# Minibinder designs against an Actinomyces DUF7426 family protein

Target sequence: MLDLTKYAPYEPLTLKIGDWEITSPVPNTRTGLIIQKFLDRVGDEAAGTAQDEVEIDGWPETNEELSKMLLGEAEYERLAASDCPASYIFLATQAALIYWANGGNEAAVEMFIAHAYPTEGAAPKGR

Starting minibinder: MSLIELLREAEEEEAEEDLGLSPEEAEMIYKITIVMAMLYLEYPGKKPPEYMEGIVELFKIFKAYNPEKARRLLEIIERKANR

Computed backbone of the complex, before any changes:
């Protein structure tokens, strides 16, 4: 039996937002293909011919569907049944999408946060 | 101004100087830009005011690297916005 585990280094993404710890599983094949179709790579001849229009069969139509796809149904249901703020679920969903769209890349999440939430984490200001 | 109007304006500007991005860094920025744009356009949910400006900033960085691919990225985003 060949054990190839060390050559497949992807682990679930674990995020801490406030007091919440939220995980996103390594995408299965269906999720990975949906994300790839979402990403438009003009001139990428190795991946096939780029289309002028992005039509994605199976792409989530709602925040709930998107969160279930990226966090997994069990994790989403756990969070939705709890006091977890909806904004935390959405932030985690966005971070997971960015992470997996970049092949499991923490630097991509950091860049996303720096540009999308540049003032988050600042101490509250009196004004 | 809308995200689309700001992106059109950015695409029409003279290309800024390339920041010396590696191909891997440029691809990362491209993917972040398209994901943020689609999240902004298609998914309701609270986003900070700087979110839209962040999309435009990343678009400009990528455009400095590959103006032709940036133009096609804008076309893709426009089609999604007009559906």
């Amino acid at each position: 039996m060949l054990d190839l585990t060390k050559y497949a280094p992807y682990e679930p993404l674990t995020l801490k937002i406030g007091d919440w710890e939220i995980t996103s599983p390594v995408p299965n094949t269906r999720t990975g293909l949906i994300i790839q179709k979402f990403l438009d790579r003009v001139g990428d001849e190795a991946a096939g011919t780029a289309q002028d229009e992005v039509e994605i069969d199976g792409w989530p139509e709602t925040n709930e569907e998107l969160s279930k796809m990226l966090l997994g149904e069990a994790e989403y249901e756990r969070l939705a049944a709890s006091d977890c703020p909806a904004s935390y679920i959405f932030l985690a969903t966005q971070a997971a999408l960015i992470y997996w769209a970049n092949g499991g890349n923490e630097a991509a999440v950091e860049m996303f946060i720096a540009h999308a939430y540049p003032t988050e984490g600042a101490a509250p200001k009196g004004r | 101004m809308s995200l689309i109007e700001l992106l059109r304006e950015a695409e029409e500007e003279e290309a800024e100087e390339d920041l010396g991005l590696s191909p891997e860094e440029a691809e990362m920025i491209y993917k972040i830009t398209i994901v943020m744009a689609m999240l902004y356009l298609e998914y309701p949910g609270k986003k900070p005011p700087e979110y839209m400006e962040g999309i435009v900033e990343l678009f400009k960085i990528f455009k400095a690297y590959n103006p032709e691919k940036a133009r096609r990225l804008l076309e893709i985003i426009e089609r999604k916005a007009n559906r």

All structures and effects described here are computed predictions for the binding interface, not measurements.

## Helices 3 and 4 and the neighbouring face

Design 1, L58F/I76V, scores far below the starting binder. F58 adds target F112 to the leucine's contacts with M111 and H115, while binder I32 loses F112, so the ring may crowd its neighbour. V76 keeps target V42 and gains E45 and A46. The start remains the running best.

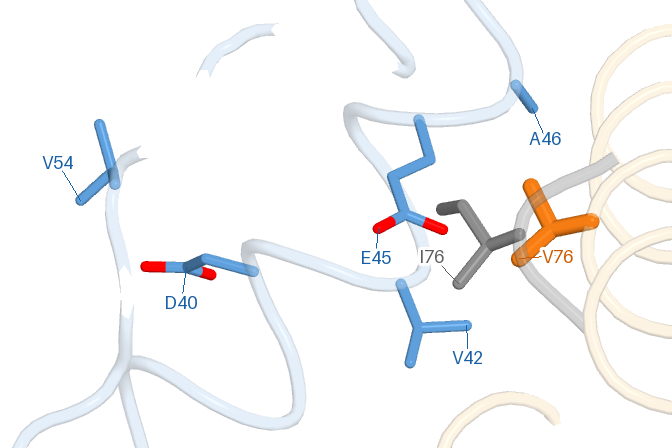
I76V near target V42, E45 and A46, with the old side chain in gray, the new one in orange and target residues in blue. Here and below, any dashes link polar atoms that lie close in one sampled model; a bond that most other predictions lack is treated as absent in the text.

Design 2, I61M/I76F, outperforms the start in silico. F76 spans target V42 and E45, where isoleucine met only V42. M61 grazes target H115, whereas I61 had no lasting contact. The ring's broader coverage is a plausible cause, though untested alone. Both swaps enter the running best.

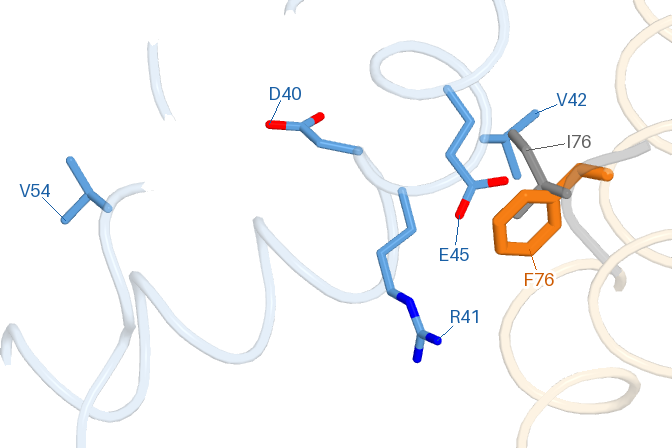
I76F with target R41, V42, E45 and V54.

With K46R/L73R, design 3 ranks worse than the running best. R46 skims target F90 and Y117 much as lysine did. R73 turns a faint touch on target V42 into hydrogen bonds with the V42 and G43 backbone. These added contacts do not explain the decline.

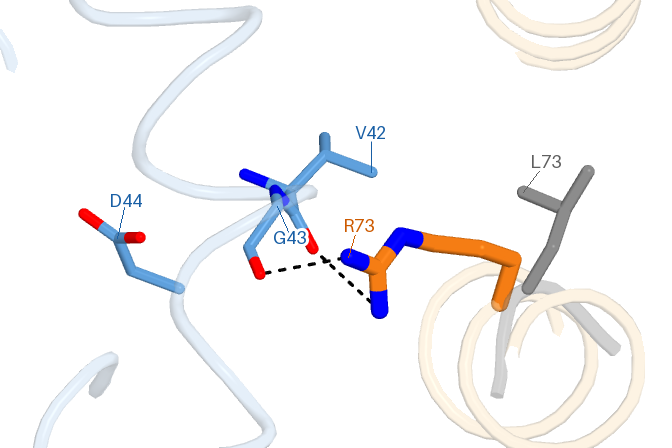
L73R beside target V42 and G43.

Design 4, K31R/L39Y, is predicted to impair binding sharply. R31 keeps the hydrogen bond to target A101's backbone but loses N102. Y39 stays against target Q94 and hydrogen-bonds to N63, while binder P44 loses its backbone bond to that same asparagine. The tyrosine may be competing with the binder's own loop.

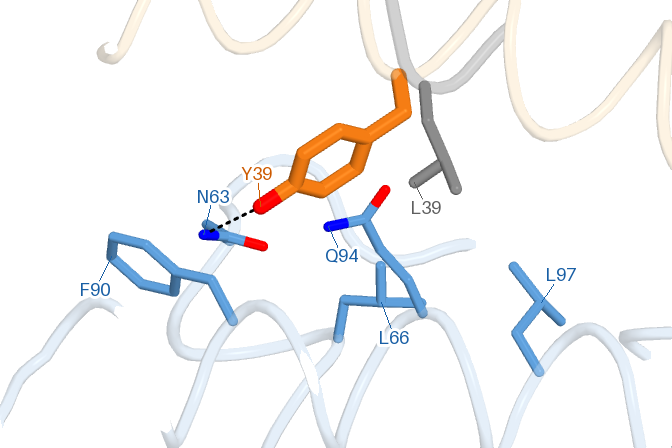
L39Y among target N63, L66, F90, Q94 and L97.

Design 5, R72I/F76M, scores level with the running best and is not kept. R72 rested on target A46, whereas I72 only brushes V42. M76 holds target V42 but gives up E45. A long, flexible hydrophobe seems able to stand in for the ring, at least in this pairing.

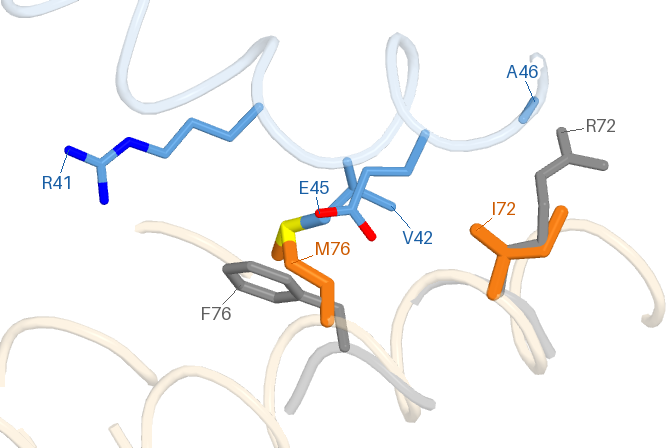
F76M and R72I near target R41, V42, E45 and A46.

## Helix 2 and the loop toward helix 3

In design 6, Y30L/I32W/P44N/M61H, the modelled interface deteriorates badly. L30, N44 and H61 make no lasting target contact, and P44's backbone bond to target N63 is gone. I32 sat among target I98, A108, M111 and F112; tryptophan trades A108 and M111 for L97 and A101. The binder shifts, perhaps because the indole is too bulky for that hydrophobic site.

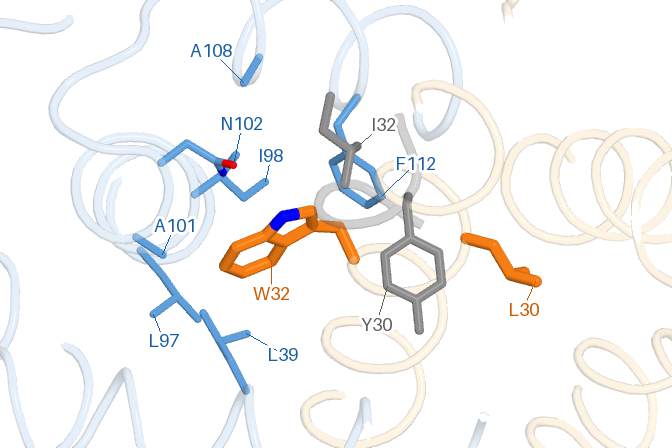
I32W and Y30L, with target L97, I98, A101, A108 and F112.

Design 7, K46R/E50D, underperforms in silico. R46 loses lysine's faint contacts with target F90 and Y117, and D50 lies against target P118 as glutamate did. Farther off, binder R79 loses its salt bridge to target E45. K46R also featured in design 3, making it a suspect, though it is never isolated.

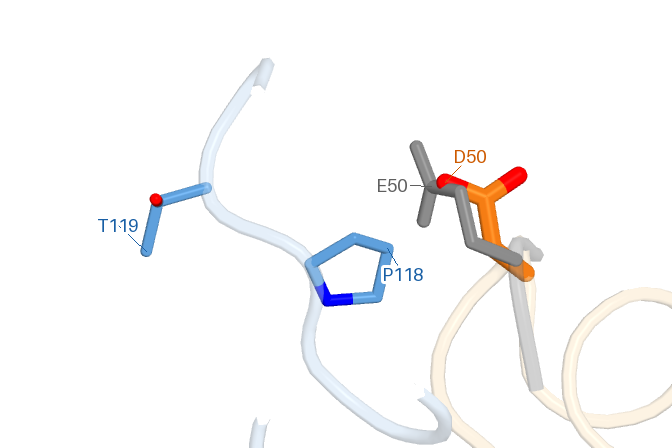
E50D next to target P118 and T119.

Design 8, I34V/E57S, leaves the ranking essentially unchanged and is set aside. The smaller V34 keeps target V42 and exchanges F38 for L39, so it still faces hydrophobic partners. S57, like the glutamate, only grazes target H115.

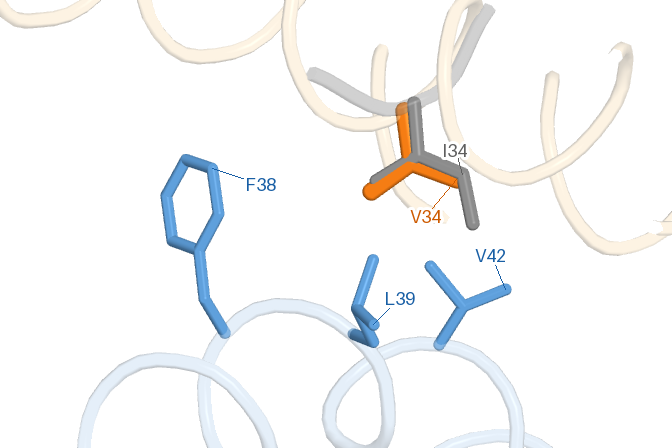
I34V with target F38, L39 and V42.

Design 9, M38F/E42I/M61W/F76I, ranks far worse. The new ring at binder position 38 extends beyond target F38 to V42 and E45, the former partners of F76, while I76 meets A46 instead. W61 leans on target H115, and position 42 still has no steady partner. The binder moves, and its K31 loses target L39 and A101. The added bulk may force this rearrangement.

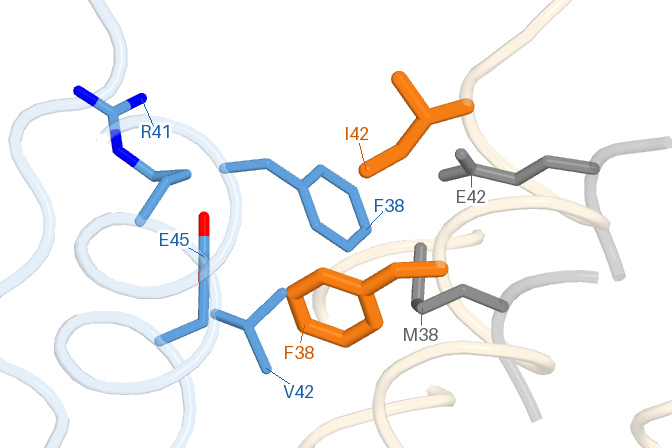
M38F and E42I near target F38, R41, V42 and E45.

Design 10, E42Q/E50R, scores below the running best. Q42 picks up a slight contact with target W59, and R50 rests on target P118 as E50 did. The contacts offer no clear reason, although the swaps do make the binder more positive against an acidic target.

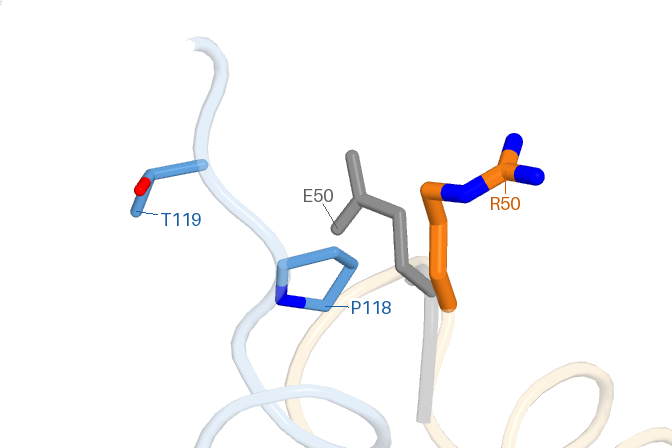
E50R beside target P118 and T119.

For design 11, Y43V/K80F, predicted binding falls steeply. Y43 hydrogen-bonded to the backbone of target P60 and lay against T62, N63 and L66. Valine, short and without a hydroxyl, reaches only F90, and binder P44, K47 and P48 also lose contacts. F80 gives up lysine's salt bridge to target E45 for contact with V54. Losing the tyrosine probably loosens the loop, though the lost charge may contribute.

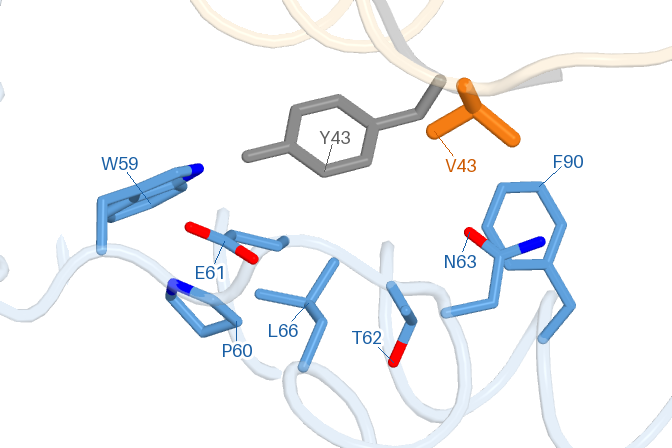
Y43V with target W59, P60, T62, N63, L66 and F90.

## The hydrophobic centre and its polar edges

Design 12, K31R/V35I/E50S/K80R, is predicted to improve binding. R31 retains lysine's contacts with target L39, A101 and N102. I35, one carbon larger than valine, adds target F38 to L97 and I98. S50 stays on target P118 and hydrogen-bonds to the A116 backbone. R80 leaves target E45 and the like-charged R41, forming a salt bridge with E55 and a hydrogen bond to the V54 backbone.

Fuller packing and better-placed polar groups may both help, but no swap can be credited alone. All four are carried into the running best. K31R's presence here suggests that L39Y was the greater problem in design 4.

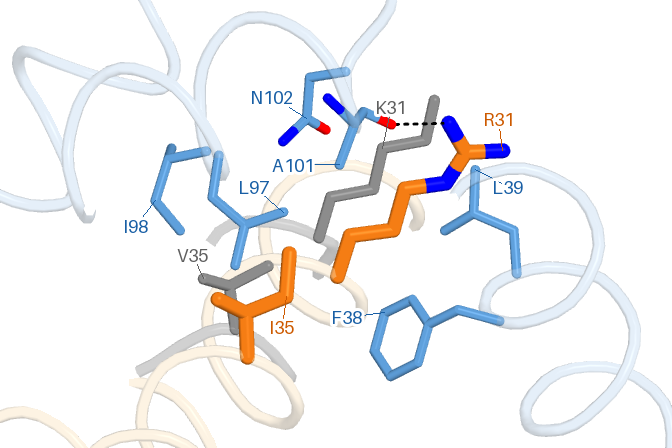
K31R and V35I among target F38, L39, L97, I98, A101 and N102.

Design 13, L39M/K46L/S50P/F76L, falls far below this new running best in silico. M39 keeps target F90 and Q94, and L46 just reaches F90. Proline cannot donate serine's hydrogen bond to target A116. L76 holds target V42 and E45 but loses R41 and V54, which the ring had come to cover. The changes at 50 and 76 are the likeliest costs.

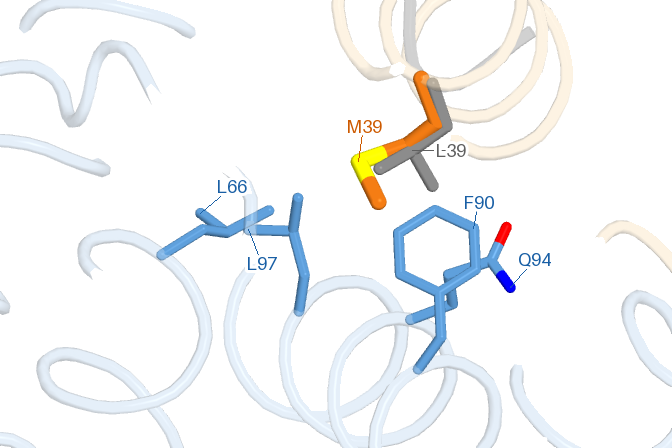
L39M with target L66, F90, Q94 and L97.

The modelled interface deteriorates with design 14, K47I/S50M. I47 meets target F90 as lysine did. M50 keeps target P118 but lacks the hydrogen bond to A116, and binder P44 loses its bond to target N63. As in design 13, this is consistent with position 50 preferring a small hydrogen-bond donor.

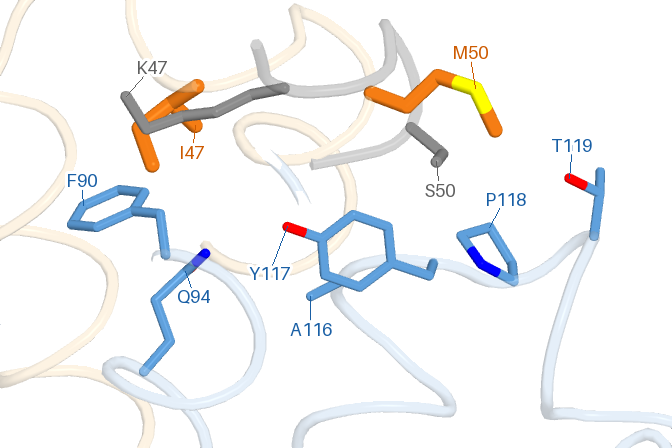
S50M and K47I near target F90, A116, Y117 and P118.

Design 15, L39F/Y51F, ranks about even with the running best and is not adopted. F39 adds target L66 and L97 to F90 and Q94. F51 loses the hydrogen bond to Q94 but still sits against target F112, A116 and Y117. Either the hydroxyl matters little or the added packing offsets its loss. An aromatic ring evidently can fit at 39, which casts suspicion on tyrosine's hydroxyl in design 4.

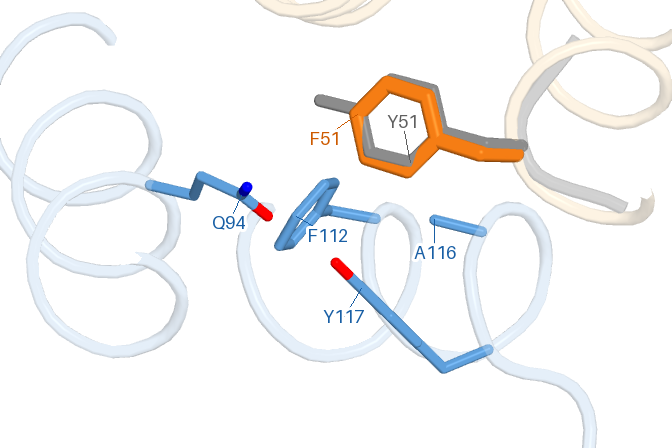
Y51F with target Q94, F112, A116 and Y117.

Design 16, I34K/M38D/L58I/F76N, scores far below the running best. No reliable binding mode is predicted, so the new contacts are unknown. Binder I34, M38 and F76 had covered the patch around target F38 and V42, and L58 had met M111 and H115. Charged and polar side chains probably suit that hydrophobic patch poorly.

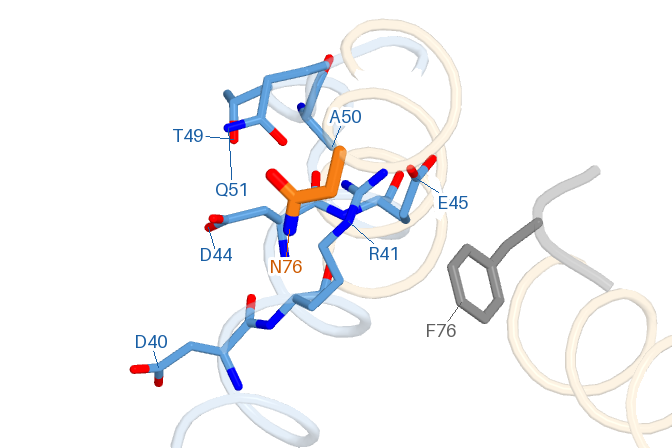
F76N laid onto the earlier design's pose, near target D40, R41, D44 and E45.

## The loop, the C-terminus and helix 3

Design 17, P48V/R83F, underperforms by a wide margin in silico. V48 keeps proline's contact with target Y117. R83 lay against target V54 and formed a salt bridge with E55, whereas F83 finds no stable partner. The lost charge pair may matter, as may a loop freed from proline's constraint, since binder Y43 also loses target F90.

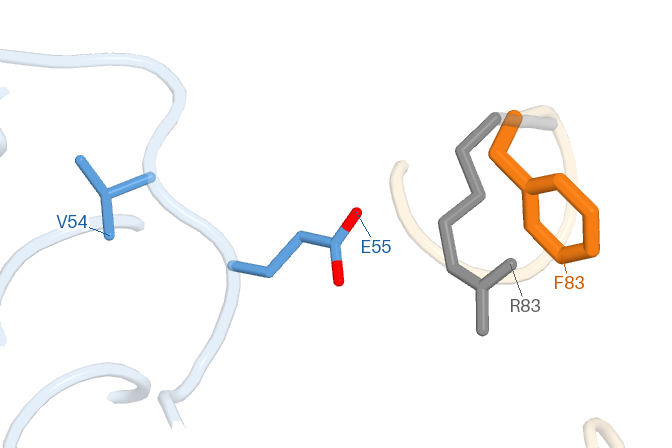
R83F near target V54 and E55.

Design 18, K47R/L58M, makes no appreciable difference to the ranking and is not kept. R47 only skims target F90 and Q94, where lysine rested on F90. M58 holds target H115 but lets go of M111. Both positions appear to tolerate these conservative swaps.

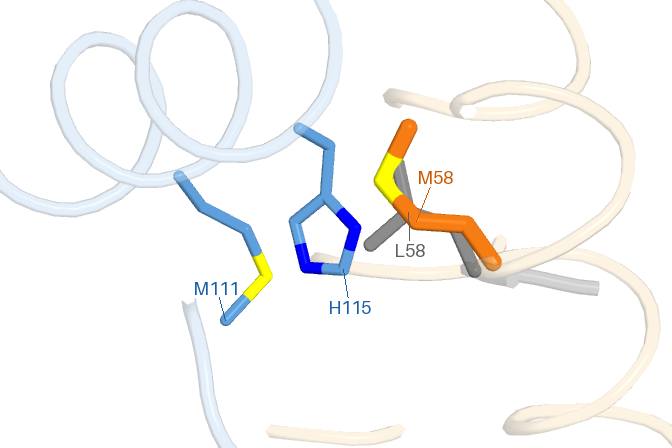
L58M beside target M111 and H115.

## The resulting complex

Design 12 is the best overall. It carries K31R/V35I/E50S/I61M/I76F/K80R, ranks better than the start and has a confidently predicted interface.

Final sequence: MSLIELLREAEEEEAEEDLGLSPEEAEMIYRITIIMAMLYLEYPGKKPPSYMEGIVELFKMFKAYNPEKARRLLEFIERRANR

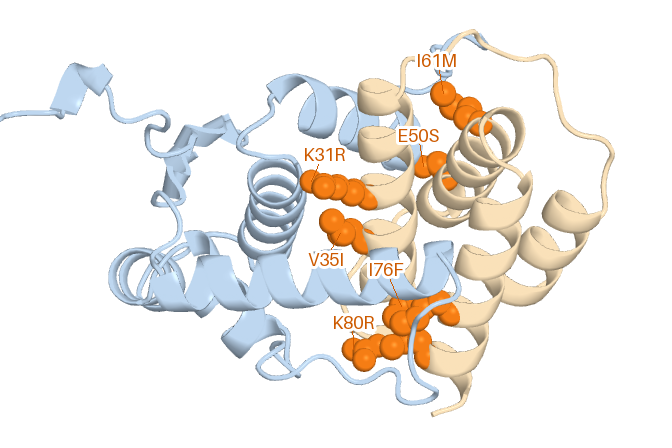
The whole final complex, with the target in pale blue, the binder in pale orange and side chains that differ from the start as orange spheres.

## What this target wants from a binder

The predictions favor a hydrophobic face on binder helix 2, with M28, I32, I34, I35, M36 and M38 covering target F38, V42, L97, I98, A108, M111 and F112. Position 39 accepts leucine or phenylalanine, and R31 borders this face with a hydrogen bond to the backbone of target A101.

In the binder's loop, they favor Y43, which combines packing with hydrogen bonds to target W59 and P60, along with the prolines at 44 and 48. Helix 3 does best with serine at 50, facing target A116, an aromatic ring at 51, and leucine or methionine at 58. Toward the C-terminus, the preference is for a long hydrophobe at 76, especially phenylalanine, and for arginines at 79, 80 and 83 that pair with target E45 and E55.

Lower-ranking designs suggest avoiding bulky rings at binder positions 32, 38 and 58, tyrosine at 39, a short side chain at 43, polar groups over target F38 and V42, and loss of positive charge at 80 or 83. Because every design combines swaps, these preferences are inferences. Extra contacts alone are a poor guide, as several designs gain them and still rank worse.